The starting design was a 78-residue minibinder that lay with its first strand paired along an exposed strand of its target, a DUF6188 family protein from an unclassified Kitasatospora. Every structure and outcome described here was computed, and none was measured.

Target sequence: MHHPTEPTPHSPDLRVMRGVSVSEIVLGTSLRLHIGPHGIEIHSPAVLTTGRQTHPVHAPARTNLDQAAQLLDQVIADIHPHDTGALQIRFANGWHLDVPATTDRPAWTIALAGRHFLTPTPGGTTTSDRRRP

Starting binder: ELLEEDLDDFVIRIRRVGKKLKISVSSPNGFFTRIVDAEEDEDGVPTFKFKNPNTGKEYEITLKYDAKGEFTFYPPEQ

Predicted starting complex, target first:
Amino acid sequence: MHHPTEPTPHSPDLRVMRGVSVSEIVLGTSLRLHIGPHGIEIHSPAVLTTGRQTHPVHAPARTNLDQAAQLLDQVIADIHPHDTGALQIRFANGWHLDVPATTDRPAWTIALAGRHFLTPTPGGTTTSDRRRP
Amino acid sequence: ELLEEDLDDFVIRIRRVGKKLKISVSSPNGFFTRIVDAEEDEDGVPTFKFKNPNTGKEYEITLKYDAKGEFTFYPPEQ
Repeated sequence: MHHPTEPTPHSPDLRVMRGVSVSEIVLGTSLRLHIGPHGIEIHSPAVLTTGRQTHPVHAPARTNLDQAAQLLDQVIADIHPHDTGALQIRFANGWHLDVPATTDRPAWTIALAGRHFLTPTPGGTTTSDRRRP
Repeated sequence: ELLEEDLDDFVIRIRRVGKKLKISVSSPNGFFTRIVDAEEDEDGVPTFKFKNPNTGKEYEITLKYDAKGEFTFYPPEQ
């Protein structure tokens, strides 16, 4: 049985978010970042690193929401889903937001324009595609 | 008094509209949207004021970056 360990051929290109700023922040049961027509939704505790300081951020627990709100207008430098199911978002100002992997439910979801969705799974990232209405 | 309800249940949406910010706050019995200039208080911290249209209560949201690192959601007097 051939195991598809190379994610390159069919994965959506997250580089489309590079250079795009965070246009809206939603602080509710999750932390949602709107990045142009794209979105990143974070359902689990994350860690925001601002220079030499780190801040746990978790919207449902109302942890450090003002730090999360400072992401407004920040420009995406890169977005990296790890093989573990973790996610790192790096910003042009040197900040980064790290979302650890979880086992019970997806820690994050990325929605790209064109209705492509990325979700973490054990051992990597799963891509799904919503049909257009 | 609705402080614990507001802290637990409300959703805050923040986006920029030109040189201003659009702030939306939703709670179980209240919804509010306003476009404001980000004002600084005497400590240089942006503060926004709005009124819950359903209850008439006034609220103040502060984007504080002090030691707590949380939004301060503080209703004004009734």

The binder's Ile12 and Ile14 made backbone hydrogen bonds with target Leu27 and Ile25. Along the same binder strand, Val11, Arg13 and Arg15 rested on target Gly28, Val26 and Glu24, and Arg16 formed a salt bridge with target Asp73. The binder's loop residues Asp8 and Phe10 hydrogen-bonded to target Arg62, while its Tyr65 and Phe71 leaned on a target helix. Each trial changed the best design so far, called the reference.

With K64N+F71Y in place, the binder was predicted to match the reference, so neither substitution was kept. Position 64 had no steady contact either way. Phe71 had packed against target Leu65, Asp66 and Ala69, whereas the more polar tyrosine only grazed that region, and the binder's Asp8 lost its hydrogen bond. The thinner contacts brought no evident penalty.

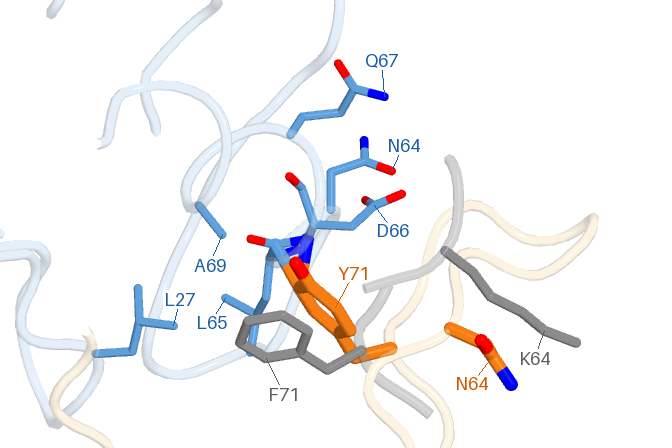
F71Y and K64N near target Leu65, Asp66 and Ala69, with old side chains in gray, new ones in orange and target residues in blue. These views use one predicted model apiece and draw its polar contacts as dashes; only those that persist from model to model count as bonds in the text.

Carrying E4N+R15Q, the binder was expected to outbind the reference, and it became the new one. Loop position 4 stayed clear of the target, and Gln15 lay on target Glu24 as the arginine had. Its neighbors gained more: the binder's Arg13 reached Glu24, and its Arg16 made a backbone hydrogen bond with target Ser23. That longer strand pairing may explain the gain, though neither substitution was tested alone.

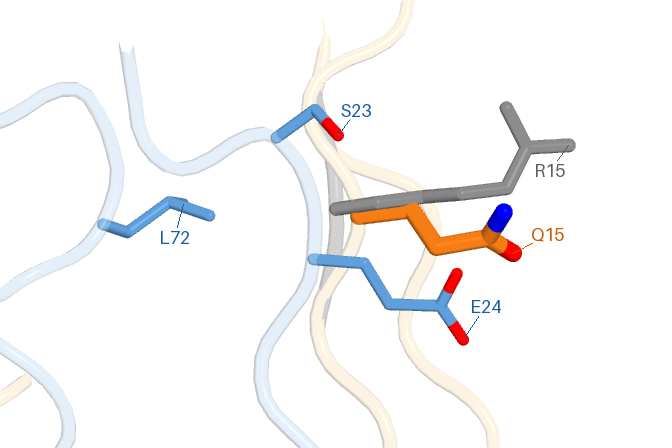
R15Q with target Ser23, Glu24 and Leu72.

The computed verdict on L7Y+I14Q was sharply reduced binding, with no reliable placement on the target. The backbone of the binder's Leu7 had bonded to target Arg62, and that of Ile14 to target Ile25. Glutamine keeps those backbone groups, but its polar side chain may have suited the greasy surroundings of target Ile25 and Leu72 poorly. The tyrosine could also have contributed.

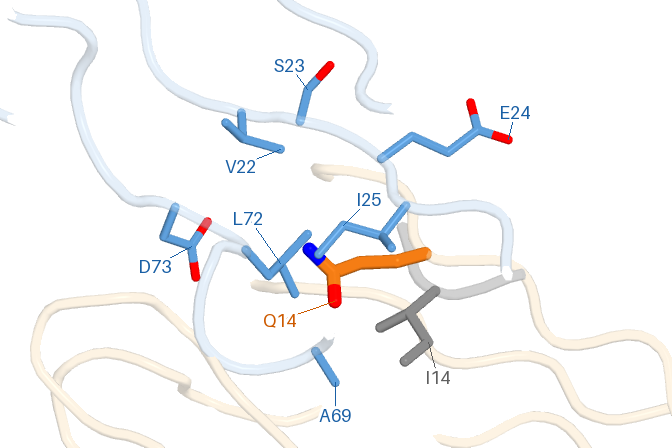
I14Q, laid onto the earlier pose, near target Ile25, Ala69 and Leu72.

R16E+L21F yielded a far looser binder in the model, again without a credible pose. Arg16 had paired with target Asp73, so glutamate would replace an attraction with a repulsion. Leu21, on the binder's second strand, had packed on target Leu72, where a rigid ring might not fit. Either could account for the loss.

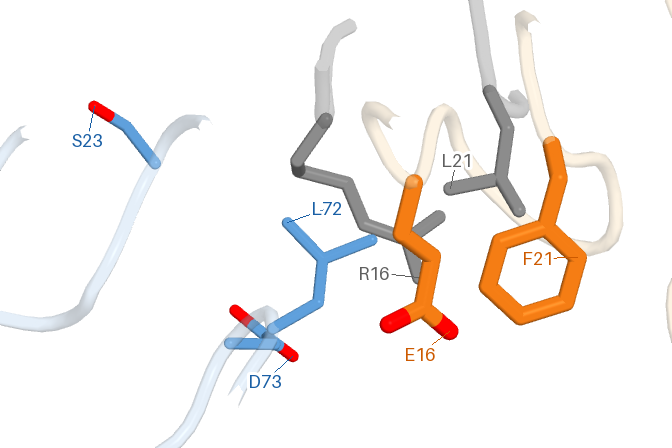
R16E and L21F with target Ser23, Leu72 and Asp73.

Under I12F+R16Y, the predicted interface became weaker and its arrangement uncertain. Ile12 had both hydrogen-bonded to and packed against target Leu27, a spot that phenylalanine may have crowded. Tyrosine at binder position 16 also gave up the charge needed for the salt bridge to target Asp73.

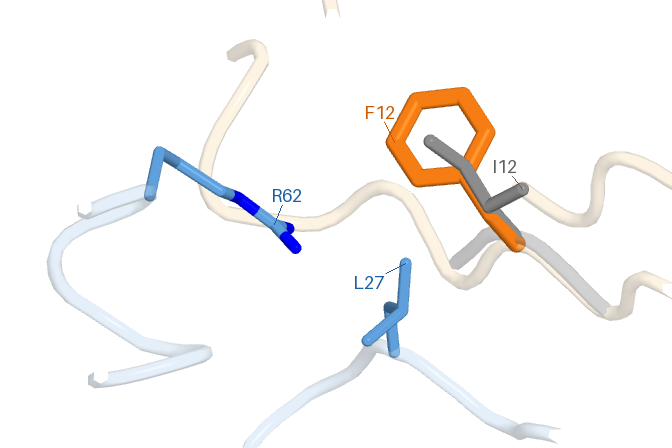
I12F beside target Leu27 and Arg62.

Once D6F+L63I went in, the reference was predicted to be outperformed, and both substitutions were carried forward. Asp6 had made no steady contact, and the new ring only brushed target Arg62. Binder position 63, on the fifth strand, stayed off the interface. Elsewhere, the binder's Phe71 gained packing on target Gln70 and its Phe73 on target Leu27, suggesting an indirect benefit from how the sixth strand settled.

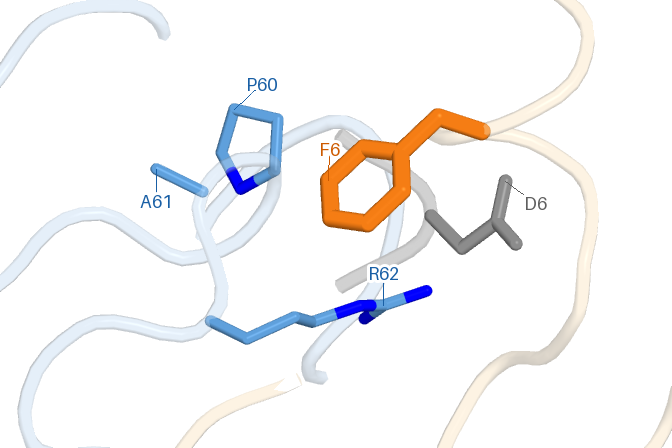
D6F near target Pro60, Ala61 and Arg62, with the old binder laid onto the new pose.

With F6D+F73Y included, the binder was expected to underperform the reference. Restoring aspartate at position 6 removed the light touch on target Arg62. Phe73 had nestled among target Leu27, Leu65, Asp66 and Ala69, but tyrosine kept only Leu65. The pose shifted, and the binder's Phe71 lost its packing and backbone hydrogen bond to target Gln70. A hydroxyl is costly to bury without a partner, which may explain the retreat from this largely nonpolar patch.

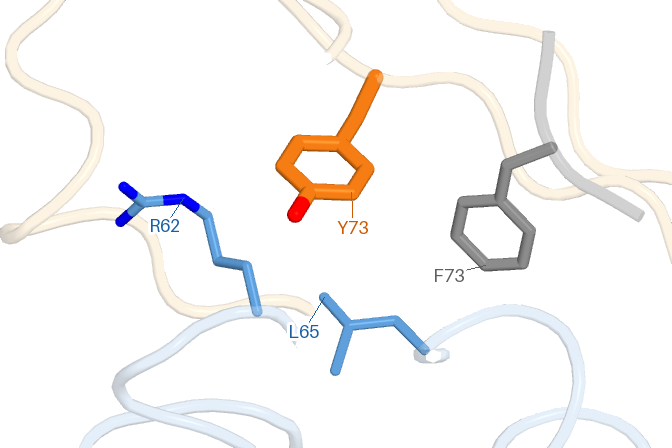
F73Y near target Arg62 and Leu65, with the old binder laid onto the new pose.

For V11I+S27I+Q78L, the modelled verdict was improved binding, and this design became the reference. Ile11 covered target Gly28 as valine had, with one more carbon, and binder position 27 made no steady contact. At the binder's C-terminus, Leu78 packed on target Arg62, which glutamine had only skimmed, although the binder's Phe10 lost its hydrogen bond there. Arginine's aliphatic stem is a plausible partner for leucine, but the credit belongs to the three substitutions together.

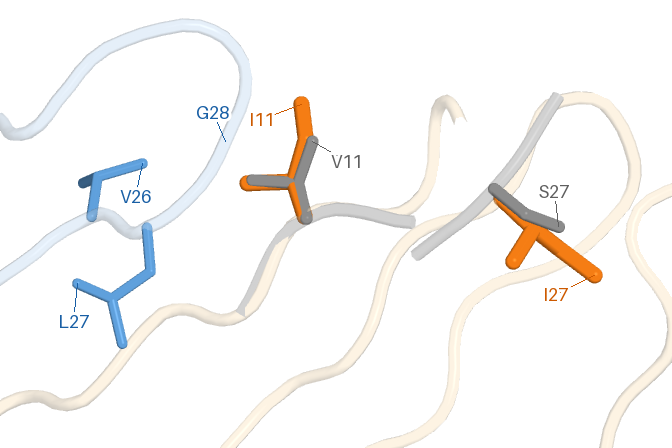
V11I and S27I with target Val26, Leu27 and Gly28.

E70N+P75F gave what was predicted to be a looser binder. Asn70 grazed target Gln70 just as glutamate had, and Phe75 found target Leu65, a contact the loop proline had lacked. However, the binder's Asp8 lost the salt bridge it had by then formed with target Arg62, and its Ile14 came off target Leu72. The new contact apparently did not pay for those it displaced.

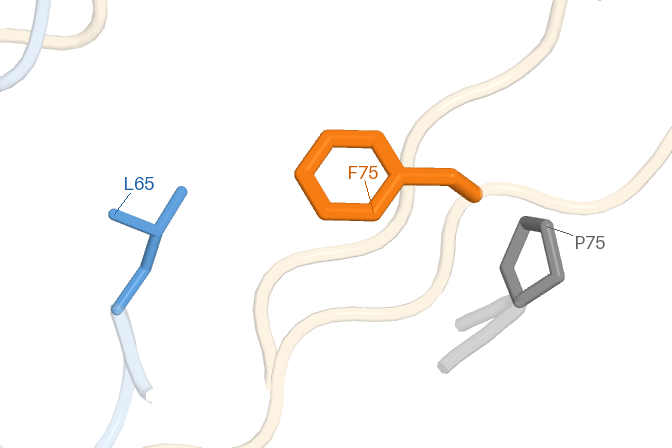
P75F beside target Leu65, with the old binder laid onto the new pose.

Under E60R+T72L, the computed interface became much weaker, and no dependable pose emerged. The binder's Glu60 had no steady target contact, and its Thr72 had only skimmed target Asp66, so lost contacts explain little. Threonine favors strands, and replacing it between the binder's Phe71 and Phe73 may have disturbed how those rings were presented.

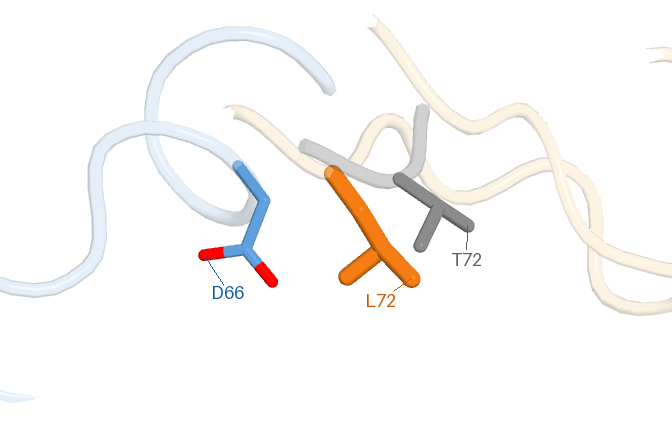
T72L near target Asp66.

With E70N+T72L+P75F, the reference was predicted to remain the better binder by a wide margin. Asn70 made no steady contact, the binder's Leu72 brushed target Gln70, and Phe75 settled on target Leu65, Asp66 and Ala69, the patch Phe73 had occupied in the reference. The binder's Asp8 salt bridge, Ile14 packing on target Leu72 and Phe71 hydrogen bond all disappeared. Since E70N+P75F had cost less, T72L appeared harmful in this setting.

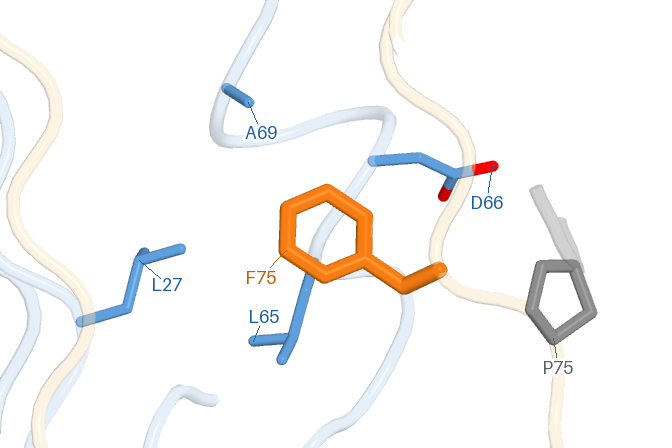
P75F with target Leu27, Leu65, Asp66 and Ala69, the old binder laid onto the new pose.

A binder carrying T55S+T72L+P75F was expected to fall far short of the reference. Loop position 55 was out of contact before and after. The binder's Leu72 again grazed target Gln70 and its Phe75 took the same helical patch, while its Asp8 let go of target Arg62. The resemblance to the previous trial pointed to the two shared substitutions.

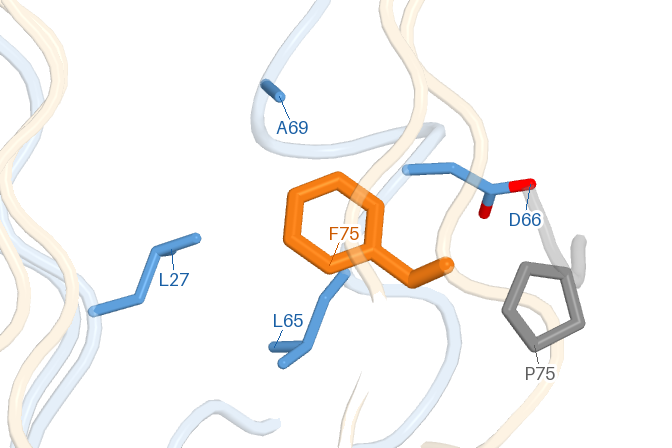
P75F among target Leu27, Leu65, Asp66 and Ala69, with the old binder laid onto the new pose.

The predicted verdict on I14V+Y65L was greatly reduced binding. Val14 kept the backbone bond to target Ile25 but no longer packed on target Leu72, and the binder's Leu65 lost the tyrosine's faint contact with target Asp73. The binder's Arg16 moved onto those two target residues, and its Asp8 parted from target Arg62. Shortening two side chains together may have left this edge of the interface poorly supported.

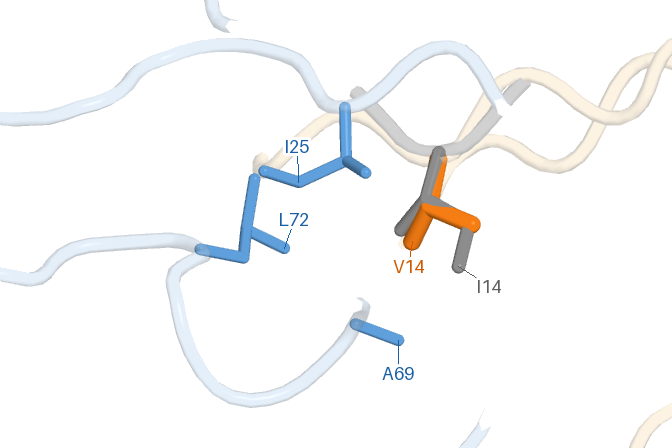
I14V with target Ile25, Ala69 and Leu72.

F6Y+I14K+F73Y produced a much looser binder in the model, with no trustworthy pose. In the reference, Phe6 rested on target Ala61, Ile14 on target Leu72, and Phe73 on the patch around target Leu27 and Leu65. All three nonpolar side chains became more polar. Burying a lysine at position 14 seemed especially unfavorable, and F73Y had already appeared in a weaker design.

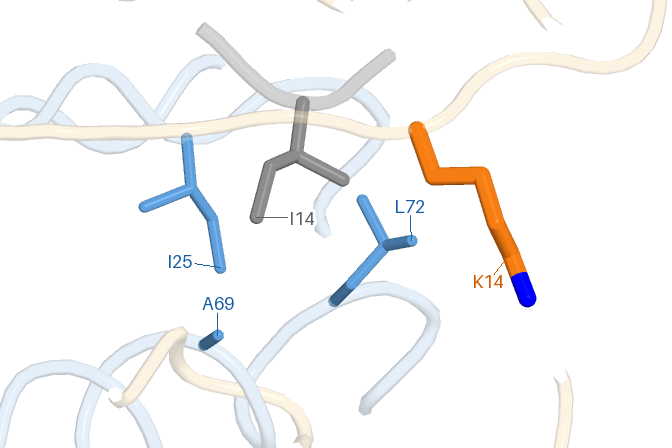
I14K, laid onto the earlier pose, near target Ile25, Ala69 and Leu72.

Under F6W+F71P, the interface was predicted to weaken severely, and the binder could not be placed with confidence. Phe71 had packed on target Ala69, Gln70 and Leu72 and made a backbone hydrogen bond to Gln70. Proline lacks both the aromatic ring and a backbone NH, and it tends to disrupt strands. That made it the likelier cause, though tryptophan might also have been too bulky against target Ala61.

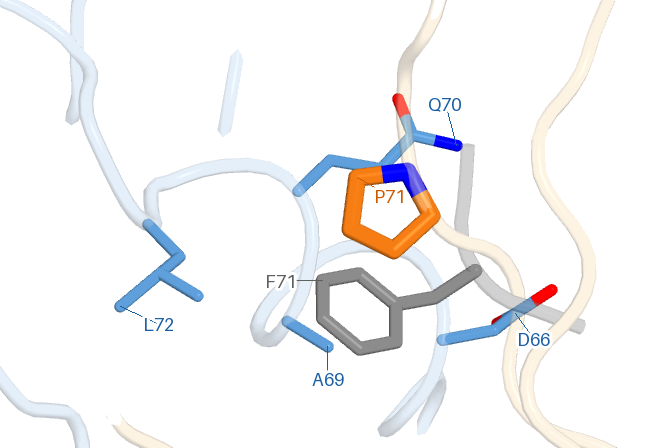
F71P with target Asp66, Ala69, Gln70 and Leu72.

With F6Y+L78M, the binder was predicted to match the reference, which stayed in place. Tyr6 lost the contact with target Ala61, while Met78 packed on target Arg62 as leucine had. The binder's Asp8 gave up its salt bridge as Phe10 regained a hydrogen bond to the same arginine. This end of the interface seemed able to trade contacts, and F6Y looked an unlikely cause of the earlier collapse.

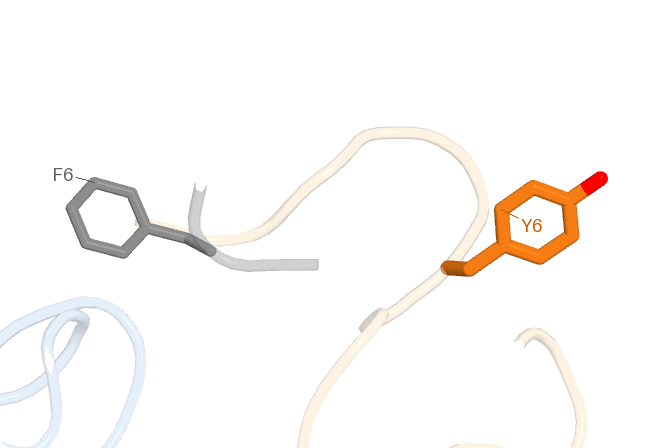
F6Y, with the old binder laid onto the new pose and no target residue close enough to be drawn.

Carrying D8M+I14V+Q15E, the binder was expected to track the reference closely, and the substitutions were not kept. Met8 exchanged the salt bridge with target Arg62 for packing on target Gly28 and Thr29. Glu15 still lay on target Glu24 despite their like charges. Val14 kept its backbone bond and packed on target Ile25 and Leu72. Valine could therefore serve here, which suggested that the large loss with I14V+Y65L came from Y65L or from the combination.

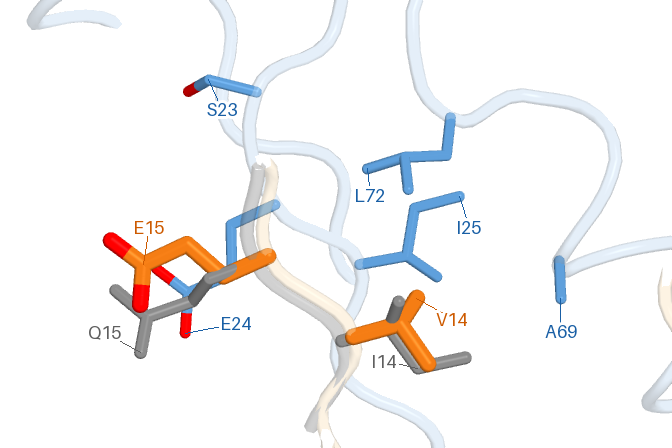
I14V and Q15E with target Glu24, Ile25, Ala69 and Leu72.

The computed verdict on R13E+L21F was far weaker binding, with no convincing pose. Arg13 had lain across target Val26 and formed a salt bridge with target Glu24, despite sitting near target Arg32. Glutamate might have suited Arg32, but it would repel Glu24. The binder's Leu21 had packed on target Leu72, and because both designs containing L21F fared badly, the charge reversal could not take the blame alone.

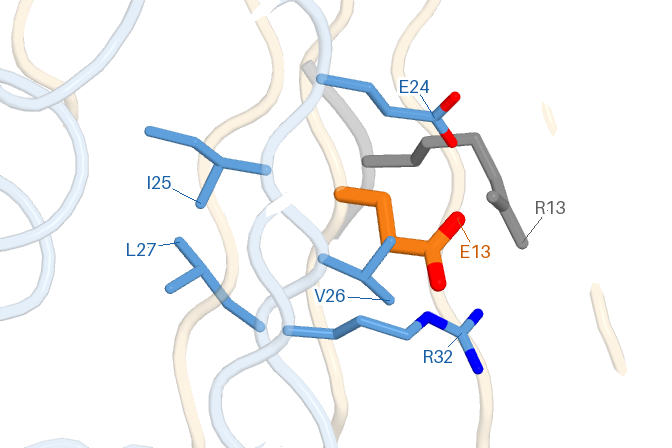
R13E, laid onto the earlier pose, near target Glu24, Val26 and Arg32.

The best design overall carried E4N+D6F+V11I+R15Q+S27I+L63I+Q78L. It was predicted to bind far better than the starting design, with a confidently modelled interface.

Final binder: ELLNEFLDDFIIRIQRVGKKLKISVSIPNGFFTRIVDAEEDEDGVPTFKFKNPNTGKEYEITIKYDAKGEFTFYPPEL

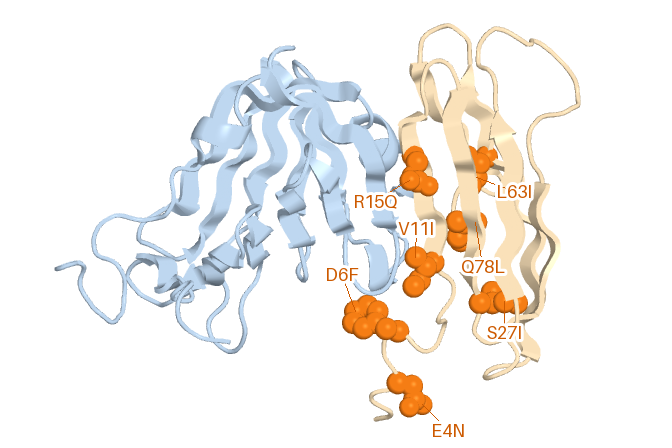
The final complex, with the target in pale blue, the binder in pale orange and the side chains that differ from the start as orange spheres.

For this target, the predictions favored a binder strand whose positions 12, 14 and 16 paired through the backbone with target Leu27, Ile25 and Ser23. Branched, nonpolar side chains suited that strand: isoleucine at 11 and 12, and isoleucine or sometimes valine at 14, with Leu21 also covering target Leu72. Arginines at binder positions 13 and 16 met target Glu24 and Asp73, while position 15 did well with glutamine and needed no positive charge. Against the target helix, the favored binder residues were Phe71 and Phe73, with Thr72 between them and Tyr65 retained nearby. The region around target Arg62 was more forgiving, accepting leucine or methionine at binder position 78 and some variety at 6 and 8.

The predictions argued against polar or charged side chains at binder position 14, acids at 13 or 16, aromatic rings at 12, 21 or 75, proline at 71, leucine at 72 and tyrosine at 73. Most of these were tried only alongside other substitutions, so they are cautions more than rules.